Q: What is the target?

A: A DUF1934 domain-containing protein from Streptococcus, possibly just one domain of it. The binding site lies mostly on its strands, with some adjoining loops.

Q: These are the starting sequences.

Target: MQIHLRNEIDLDGQREVIDQTHPVDVTEKNGFSYFIFVNEEKERVVIKCNDQELIMTRFSSPKSVLRFHREVQALVTIPTPMGIQHFMTKTSKFIFDKTNHSIKLDYVLKQPDSESQNIFAKYQLELTWF

Binder, a 77-residue minibinder: MLTEEERRRRREEVRERFKRRLEPLMKAFEKALEKLARSASGDDPELREEAAALAREFAIVYAAFYMYFFLSGKSPQ

Modelled complex:
């Protein structure tokens, strides 16, 4: 099987798109679907997904984790050169379509203090496997 | 349809755009910290606020870069 990843960002009105296709292992366990592939940097990536949430794990050193949830904001911790920063993902579209083999997420990053978005970026992530 | 080489080139172009946004912010932040260190009182509320604003903007742009490239496997360099 192959997985096609389309990641789109709109940052300050500048739209950028990345497309990738990887060999993928797809399994199901305990109500979750697992998508396992190797990225361009030769790191294993596991995407764990059901109808409510999606968790991405990149097996870098150290391991990196991103979380998305259909109904609630999810915590993300990002190491930066200026220290560890905490954000929340806020997901406005979460579609997991097992029949048509697609996942679609629309989301933004927000600061936990929530007065404003801490980034002006909007993201669209589409995953298809075939 | 883009070839894999064309897709890779586009990913590198986007990475360079993010780096070009991040570098001036880091340099401006470092300069603000230098001014704070040279302040006669060591306490300048305007400079502290400037440094904090630059750090926040850097974190926002860096996080955008981090999220966007997470699945592609490129890391910030």
């Amino acid at each position: 099987m192959q997985i096609h990843l389309r990641n789109e960002i709109d940052l300050d009105g500048q739209r950028e798109v990345i497309d990738q296709t990887h060999p993928v292992d797809v399994t199901e366990k305990n109500g979750f679907s697992y998508f396992i592939f190797v990225n361009e940097e030769k790191e294993r990536v596991v995407i764990k997904c059901n109808d409510q949430e999606l968790i991405m794990t990149r097996f870098s050193s150290p391991k990196s984790v991103l979380r998305f949830h259909r109904e609630v904001q999810a915590l993300v911790t990002i190491p930066t050169p200026m220290g560890i920063q905490h954000f929340m993902t806020k997901t406005s579209k979460f579609i997991f379509d097992k029949t048509n083999h697609s996942i679609k997420l629309d989301y933004v990053l927000k600061q936990p203090d929530s007065e404003s978005q801490n980034i002006f970026a909007k993201y669209q992530l589409e995953l298809t496997w075939f | 349809m883009l070839t894999e080489e064309e897709r890779r080139r586009r990913r590198e172009e986007v990475r360079e755009r993010f780096k070009r946004r991040l570098e001036p912010l880091m340099k401006a932040f470092e300069k603000a910290l230098e001014k704070l260190a040279r302040s006669a009182s060591g306490d300048d509320p305007e400079l502290r606020e400037e440094a904090a604003a630059l750090a926040r903007e850097f974190a926002i742009v860096y996080a955008a870069f981090y999220m966007y490239f997470f699945l592609s496997g490129k890391s910030p360099q």

How is each mutation judged?

A: Against the incumbent, the best design so far. All structures and effects on binding are computed from a modelled interface, not measured.

Q: Does binding rise after the binder mutation Glu4Tyr?

A: No, predicted binding stays flat. The first helix sheds a like charge near target Glu40, but tyrosine finds no steady partner, and binder Lys74 loses its salt bridge to target Glu41.

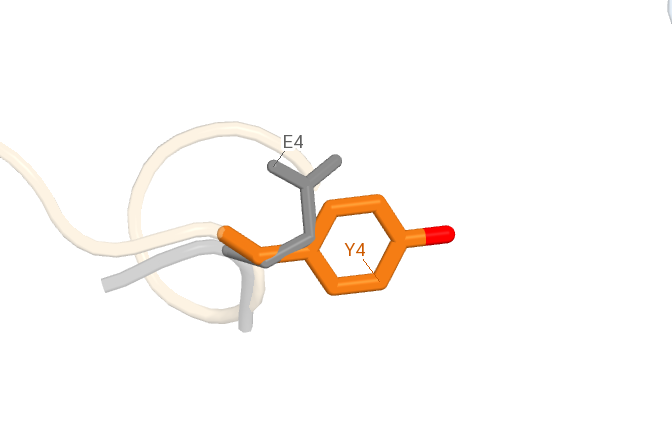
Glu4Tyr, with the old binder overlaid on the new pose and no target residue near enough to draw; close-ups show old side chains gray, new ones orange and target residues blue. Only one of the repeated predictions is pictured each time, with dashes for its possible hydrogen bonds; the text follows the consensus of the predictions, so the two can differ.

Q: Does Phe18Met/Tyr62Leu make the association less stable?

A: Yes, in the prediction. Methionine gives up Phe18's contact with target Leu11. On the second helix, leucine keeps target Thr80 but loses Ile78 and Pro81. Either missing ring could be responsible.

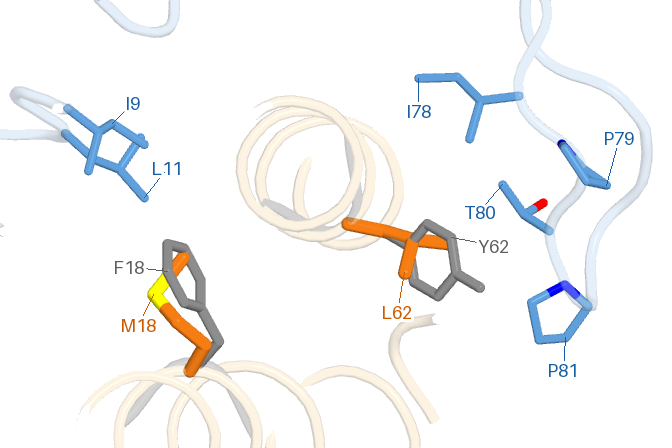
Phe18Met/Tyr62Leu with target Ile9, Leu11 and Ile78 through Pro81.

Q: Is the effect of Ile60Leu on affinity positive, negative or null?

A: Null, as modelled. The side chain moves from target Asn118 to Gln111 and Phe120, apparently an even trade.

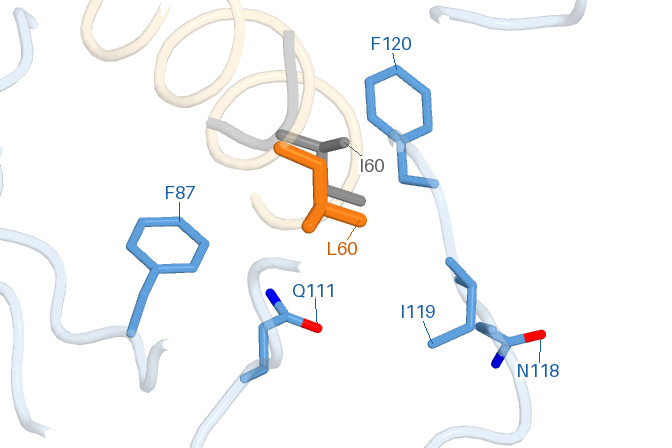
Ile60Leu with target Gln111, Asn118 and Phe120.

Q: Does Phe18Asp/Phe58Asn increase binding?

A: No, predicted binding falls sharply, and the binder has no reliable placement. Phe18 lies against target Leu11, and Phe58 against Pro81 and Met82. Small polar replacements probably suit these greasy surfaces poorly, though their effects cannot be separated.

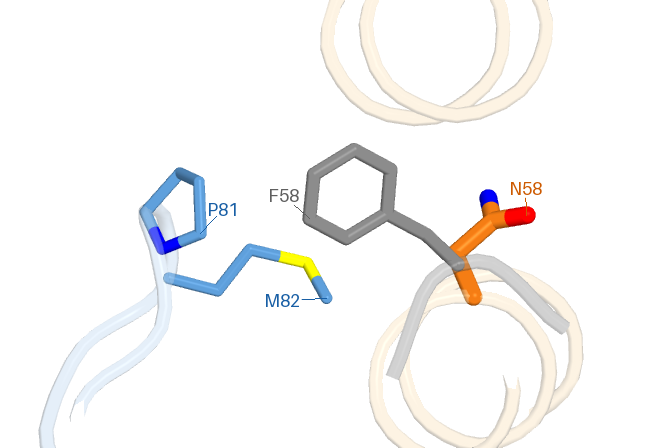
Phe58Asn with target Pro81 and Met82.

Q: Does Arg11Ile/Gly73Thr destabilize the complex?

A: No, computed stability is about the same. Isoleucine keeps target Ile18 but drops the salt bridge to Glu40, which binder Arg7 takes over, perhaps compensating. Loop residue 73, previously only grazing the target, gains a backbone hydrogen bond to its Arg58.

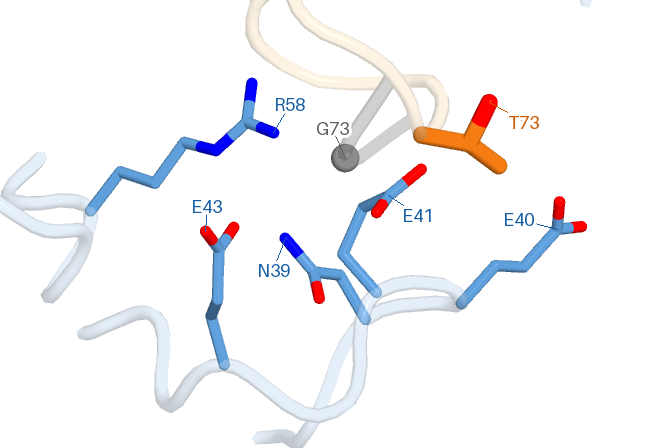
Gly73Thr with target Asn39, Glu41, Glu43 and Arg58.

Q: What effect does Arg7Val/Leu71Ala have on affinity?

A: Essentially none is predicted. Valine only brushes target Asp19, which arginine rests against. Alanine gives up target Leu5 and Met56, while its backbone hydrogen-bonds to Asn39. The starting design remains the incumbent.

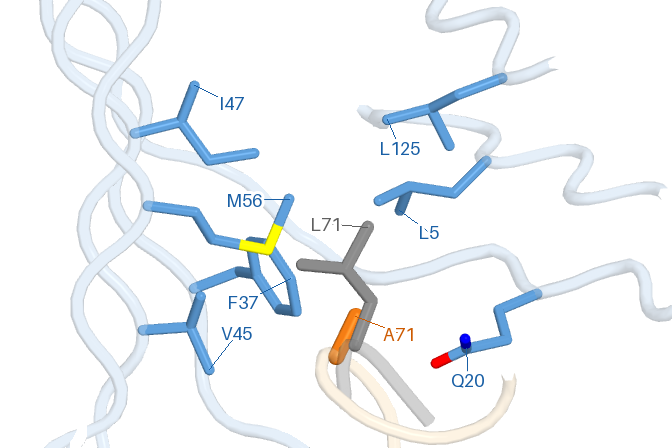
Leu71Ala with target Leu5, Phe37, Ile47 and Met56.

Q: Does binding rise after Arg10Gln?

A: Yes, predicted binding rises, and this design becomes the incumbent. Neither residue steadily contacts the target, so the cause is unclear. The first helix may settle differently: binder Val14 gains target Ile18, Phe18 gains target Ile9, and Arg21 hydrogen-bonds to target Leu11's backbone.

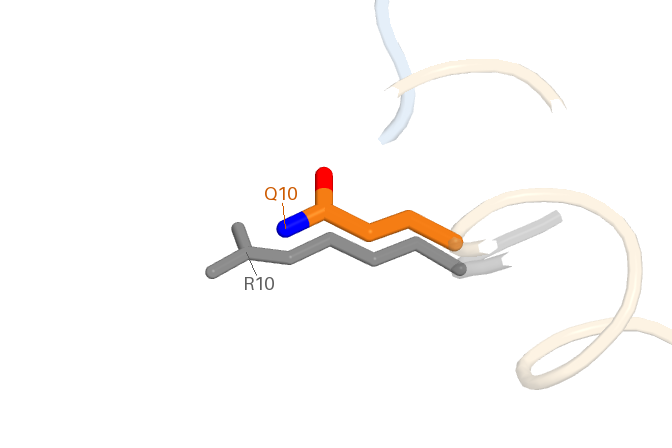
Arg10Gln, with no target residue near enough to draw.

Q: Does adding Ala59Asn make the association less stable?

A: No, it is predicted to become more stable, and the mutation is kept. Alanine touches only target Gln85. Asparagine retains that, reaches Met82 and hydrogen-bonds to Thr80, so its amide plausibly helps secure this target loop.

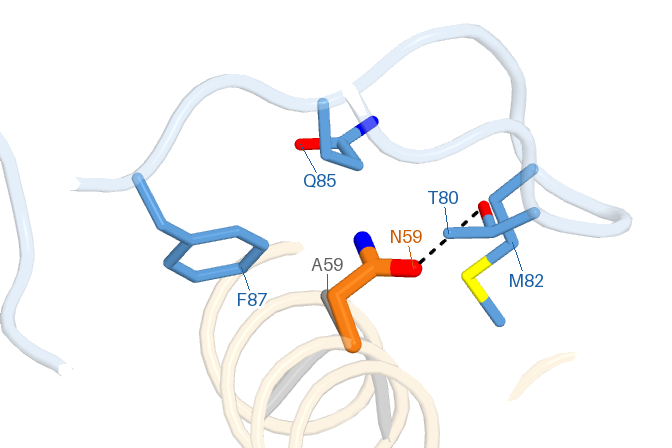
Ala59Asn with target Thr80, Met82 and Gln85.

Q: Is Tyr62Phe positive, negative or null for affinity?

A: Null, by prediction. Both rings lie against target Ile78, Thr80 and Pro81, suggesting the hydroxyl is dispensable.

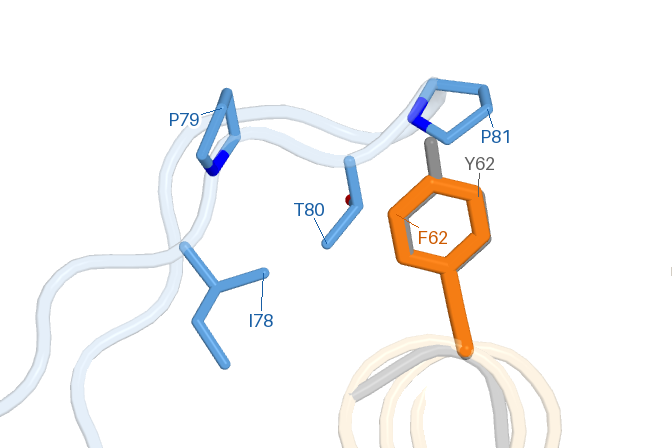
Tyr62Phe with target Ile78 through Pro81.

Q: Does binding go up with Phe70Ile?

A: No, modelled binding falls. Phenylalanine spans target Met56, Arg58, Ser64, Val65 and Leu66, and its backbone hydrogen-bonds to Arg58. Isoleucine retains only Leu66; a short, branched side chain seems unable to cover this broad patch.

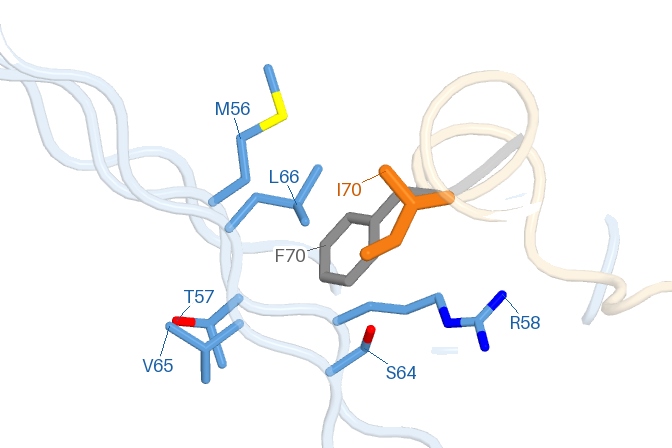
Phe70Ile with target Met56 through Arg58 and Ser64 through Leu66.

Q: Is the complex less stable with Ala63Pro?

A: Yes, far less in the prediction. Proline still touches target Phe87, but it lacks the backbone NH a helix needs and probably distorts the second helix. Consistent with that, binder Asn59 loses its hydrogen bond to target Thr80.

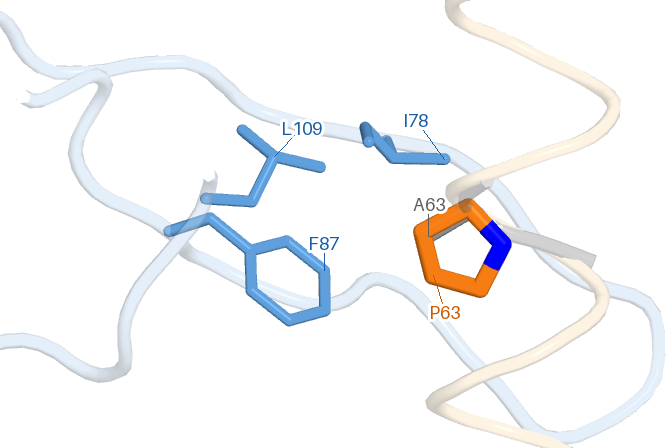
Ala63Pro with target Ile78, Phe87 and Leu109.

Q: Which way does Leu71Val move affinity?

A: The predicted effect is negative. Valine keeps target Leu5 and Met56 but trades Phe37 and Ile47 for Asn7 and Leu125. Since alanine is tolerated in an earlier double mutant, size alone is an unlikely explanation; valine's branching near the backbone may fit the helix poorly.

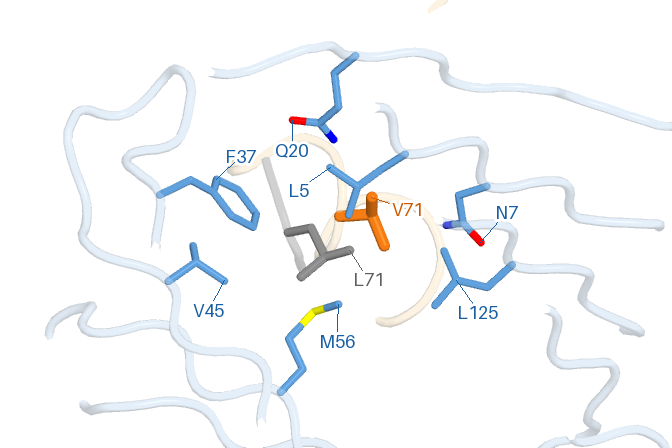
Leu71Val with target Leu5, Asn7, Phe37, Met56 and Leu125.

Q: Does binding rise after Phe18Met/Phe58Ile?

A: No, computed binding drops steeply. Methionine loses Phe18's contacts with target Ile9 and Leu11, while isoleucine keeps target Met82 but loses Pro81. Both sites may prefer broad rings, although neither mutation appears alone.

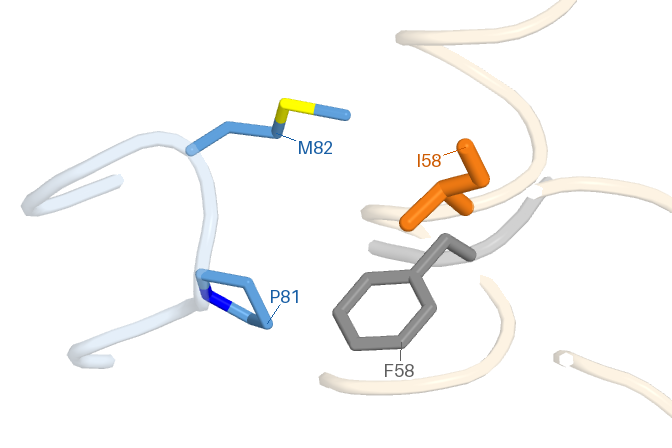
Phe58Ile with target Pro81 and Met82.

Q: Does Ser72Gly make the association less stable?

A: Yes, as modelled. Serine's backbone hydrogen-bonds to target Asn39, whereas glycine only skims that area. Its flexibility may loosen the end of the second helix, where binder Leu71 also loses target Ile47.

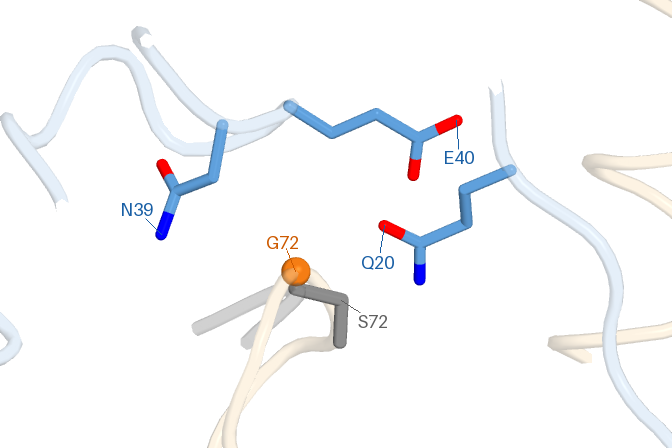
Ser72Gly with target Gln20, Asn39 and Glu40.

Q: Is the effect of Ile60Val positive, negative or null?

A: Predicted to be null. Both residues touch target Phe120, so the extra carbon seems unnecessary. The incumbent remains Arg10Gln/Ala59Asn.

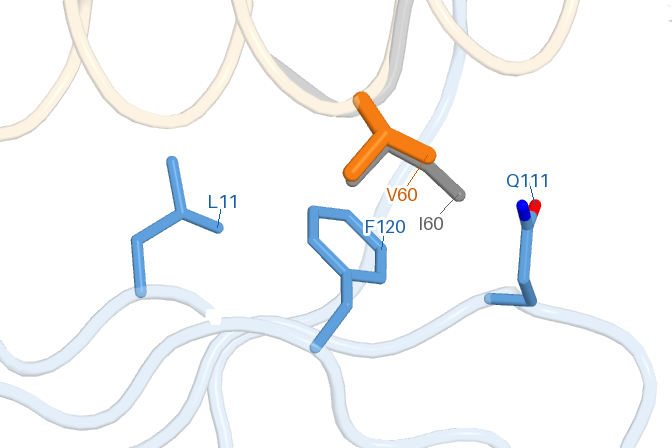
Ile60Val with target Leu11, Gln111 and Phe120.

Q: Does Phe58Tyr/Tyr68Leu raise binding?

A: Yes, predicted binding rises greatly, making this the incumbent. Tyr58 preserves the ring contact with target Pro81 and Met82. Leu68 keeps target Asn7, Ile9 and Ile18, but gives up Tyr68's hydrogen bonds and its packing against Glu8, Glu16 and Tyr123. Elsewhere, binder Arg7 gains a hydrogen bond to target Thr21, and Leu71's backbone gains one to Asn39. A compact hydrophobic residue may seat better against these strands, but neither mutation can take sole credit.

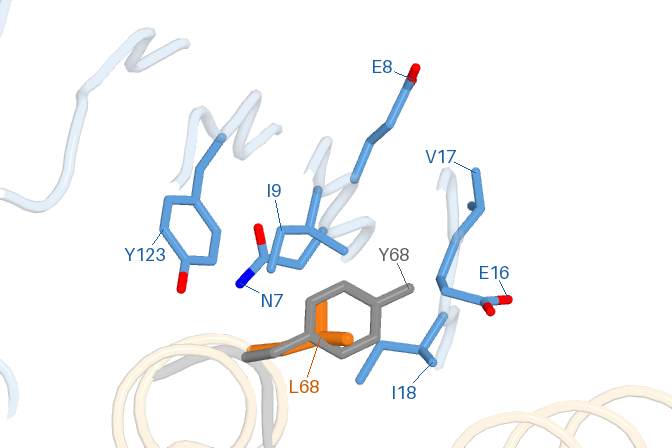
Tyr68Leu with target Asn7, Ile9, Glu16, Ile18 and Tyr123.

Q: Does Tyr62Arg/Phe70Tyr destabilize the association?

A: Yes, predicted stability declines. Arginine hydrogen-bonds to target Pro79's backbone but loses Ile78 and Pro81. Tyr70 adds hydrogen bonds around target Met56, Arg58 and Ser64 while losing Val65. Binder Asn59 also lets go of target Thr80 and Met82. The new polar contacts apparently fail to repay these losses, and either mutation could be responsible.

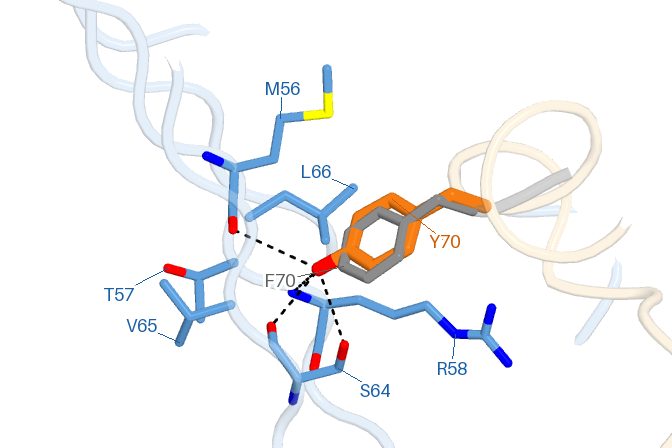
Phe70Tyr with target Met56 through Arg58 and Ser64 through Leu66.

Q: Which design is best overall?

A: Arg10Gln/Phe58Tyr/Ala59Asn/Tyr68Leu, which is predicted to bind far better than the start, with a confidently modelled interface.

Its sequence is: MLTEEERRRQREEVRERFKRRLEPLMKAFEKALEKLARSASGDDPELREEAAALAREYNIVYAAFYMLFFLSGKSPQ

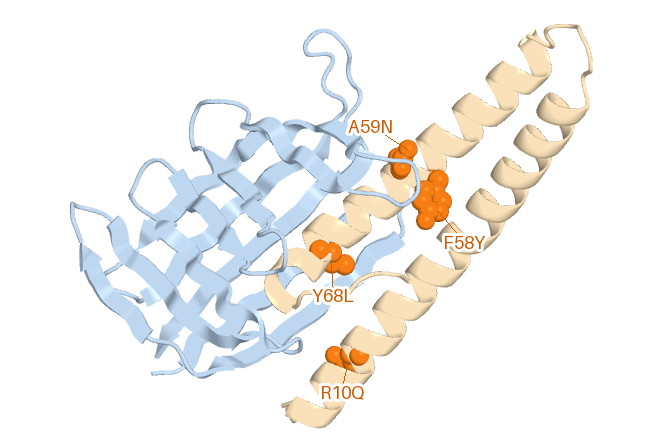
The final complex, with the target pale blue, the binder pale orange and side chains differing from the start as orange spheres.

Q: What does this target want from a binder?

A: The predictions favor an intact second helix laying hydrophobic side chains across the target's strands. Binder Phe70 covers the patch around target Met56 and Leu66, and Leu71 reaches Leu5, Phe37 and Ile47. Met67, never varied, sits among target Leu66, Phe68, Tyr107 and Leu109. Leu68, favored together with Tyr58, meets target Ile9 and Ile18.

Around the target's Pro81 loop, the predictions favor rings at binder positions 58 and 62 and a hydrogen-bonding asparagine at 59. On the first helix they favor Gln10 and keeping Phe18 against target Leu11, although the evidence at 18 and 58 comes from paired mutations. Binder position 60 accepts isoleucine, leucine or valine.

They argue against proline at binder position 63, isoleucine at 70, valine at 71, glycine at 72, and trading interface rings for non-aromatic residues at 18, 58 and 62. Extra hydrogen bonds alone do not guarantee better predicted binding.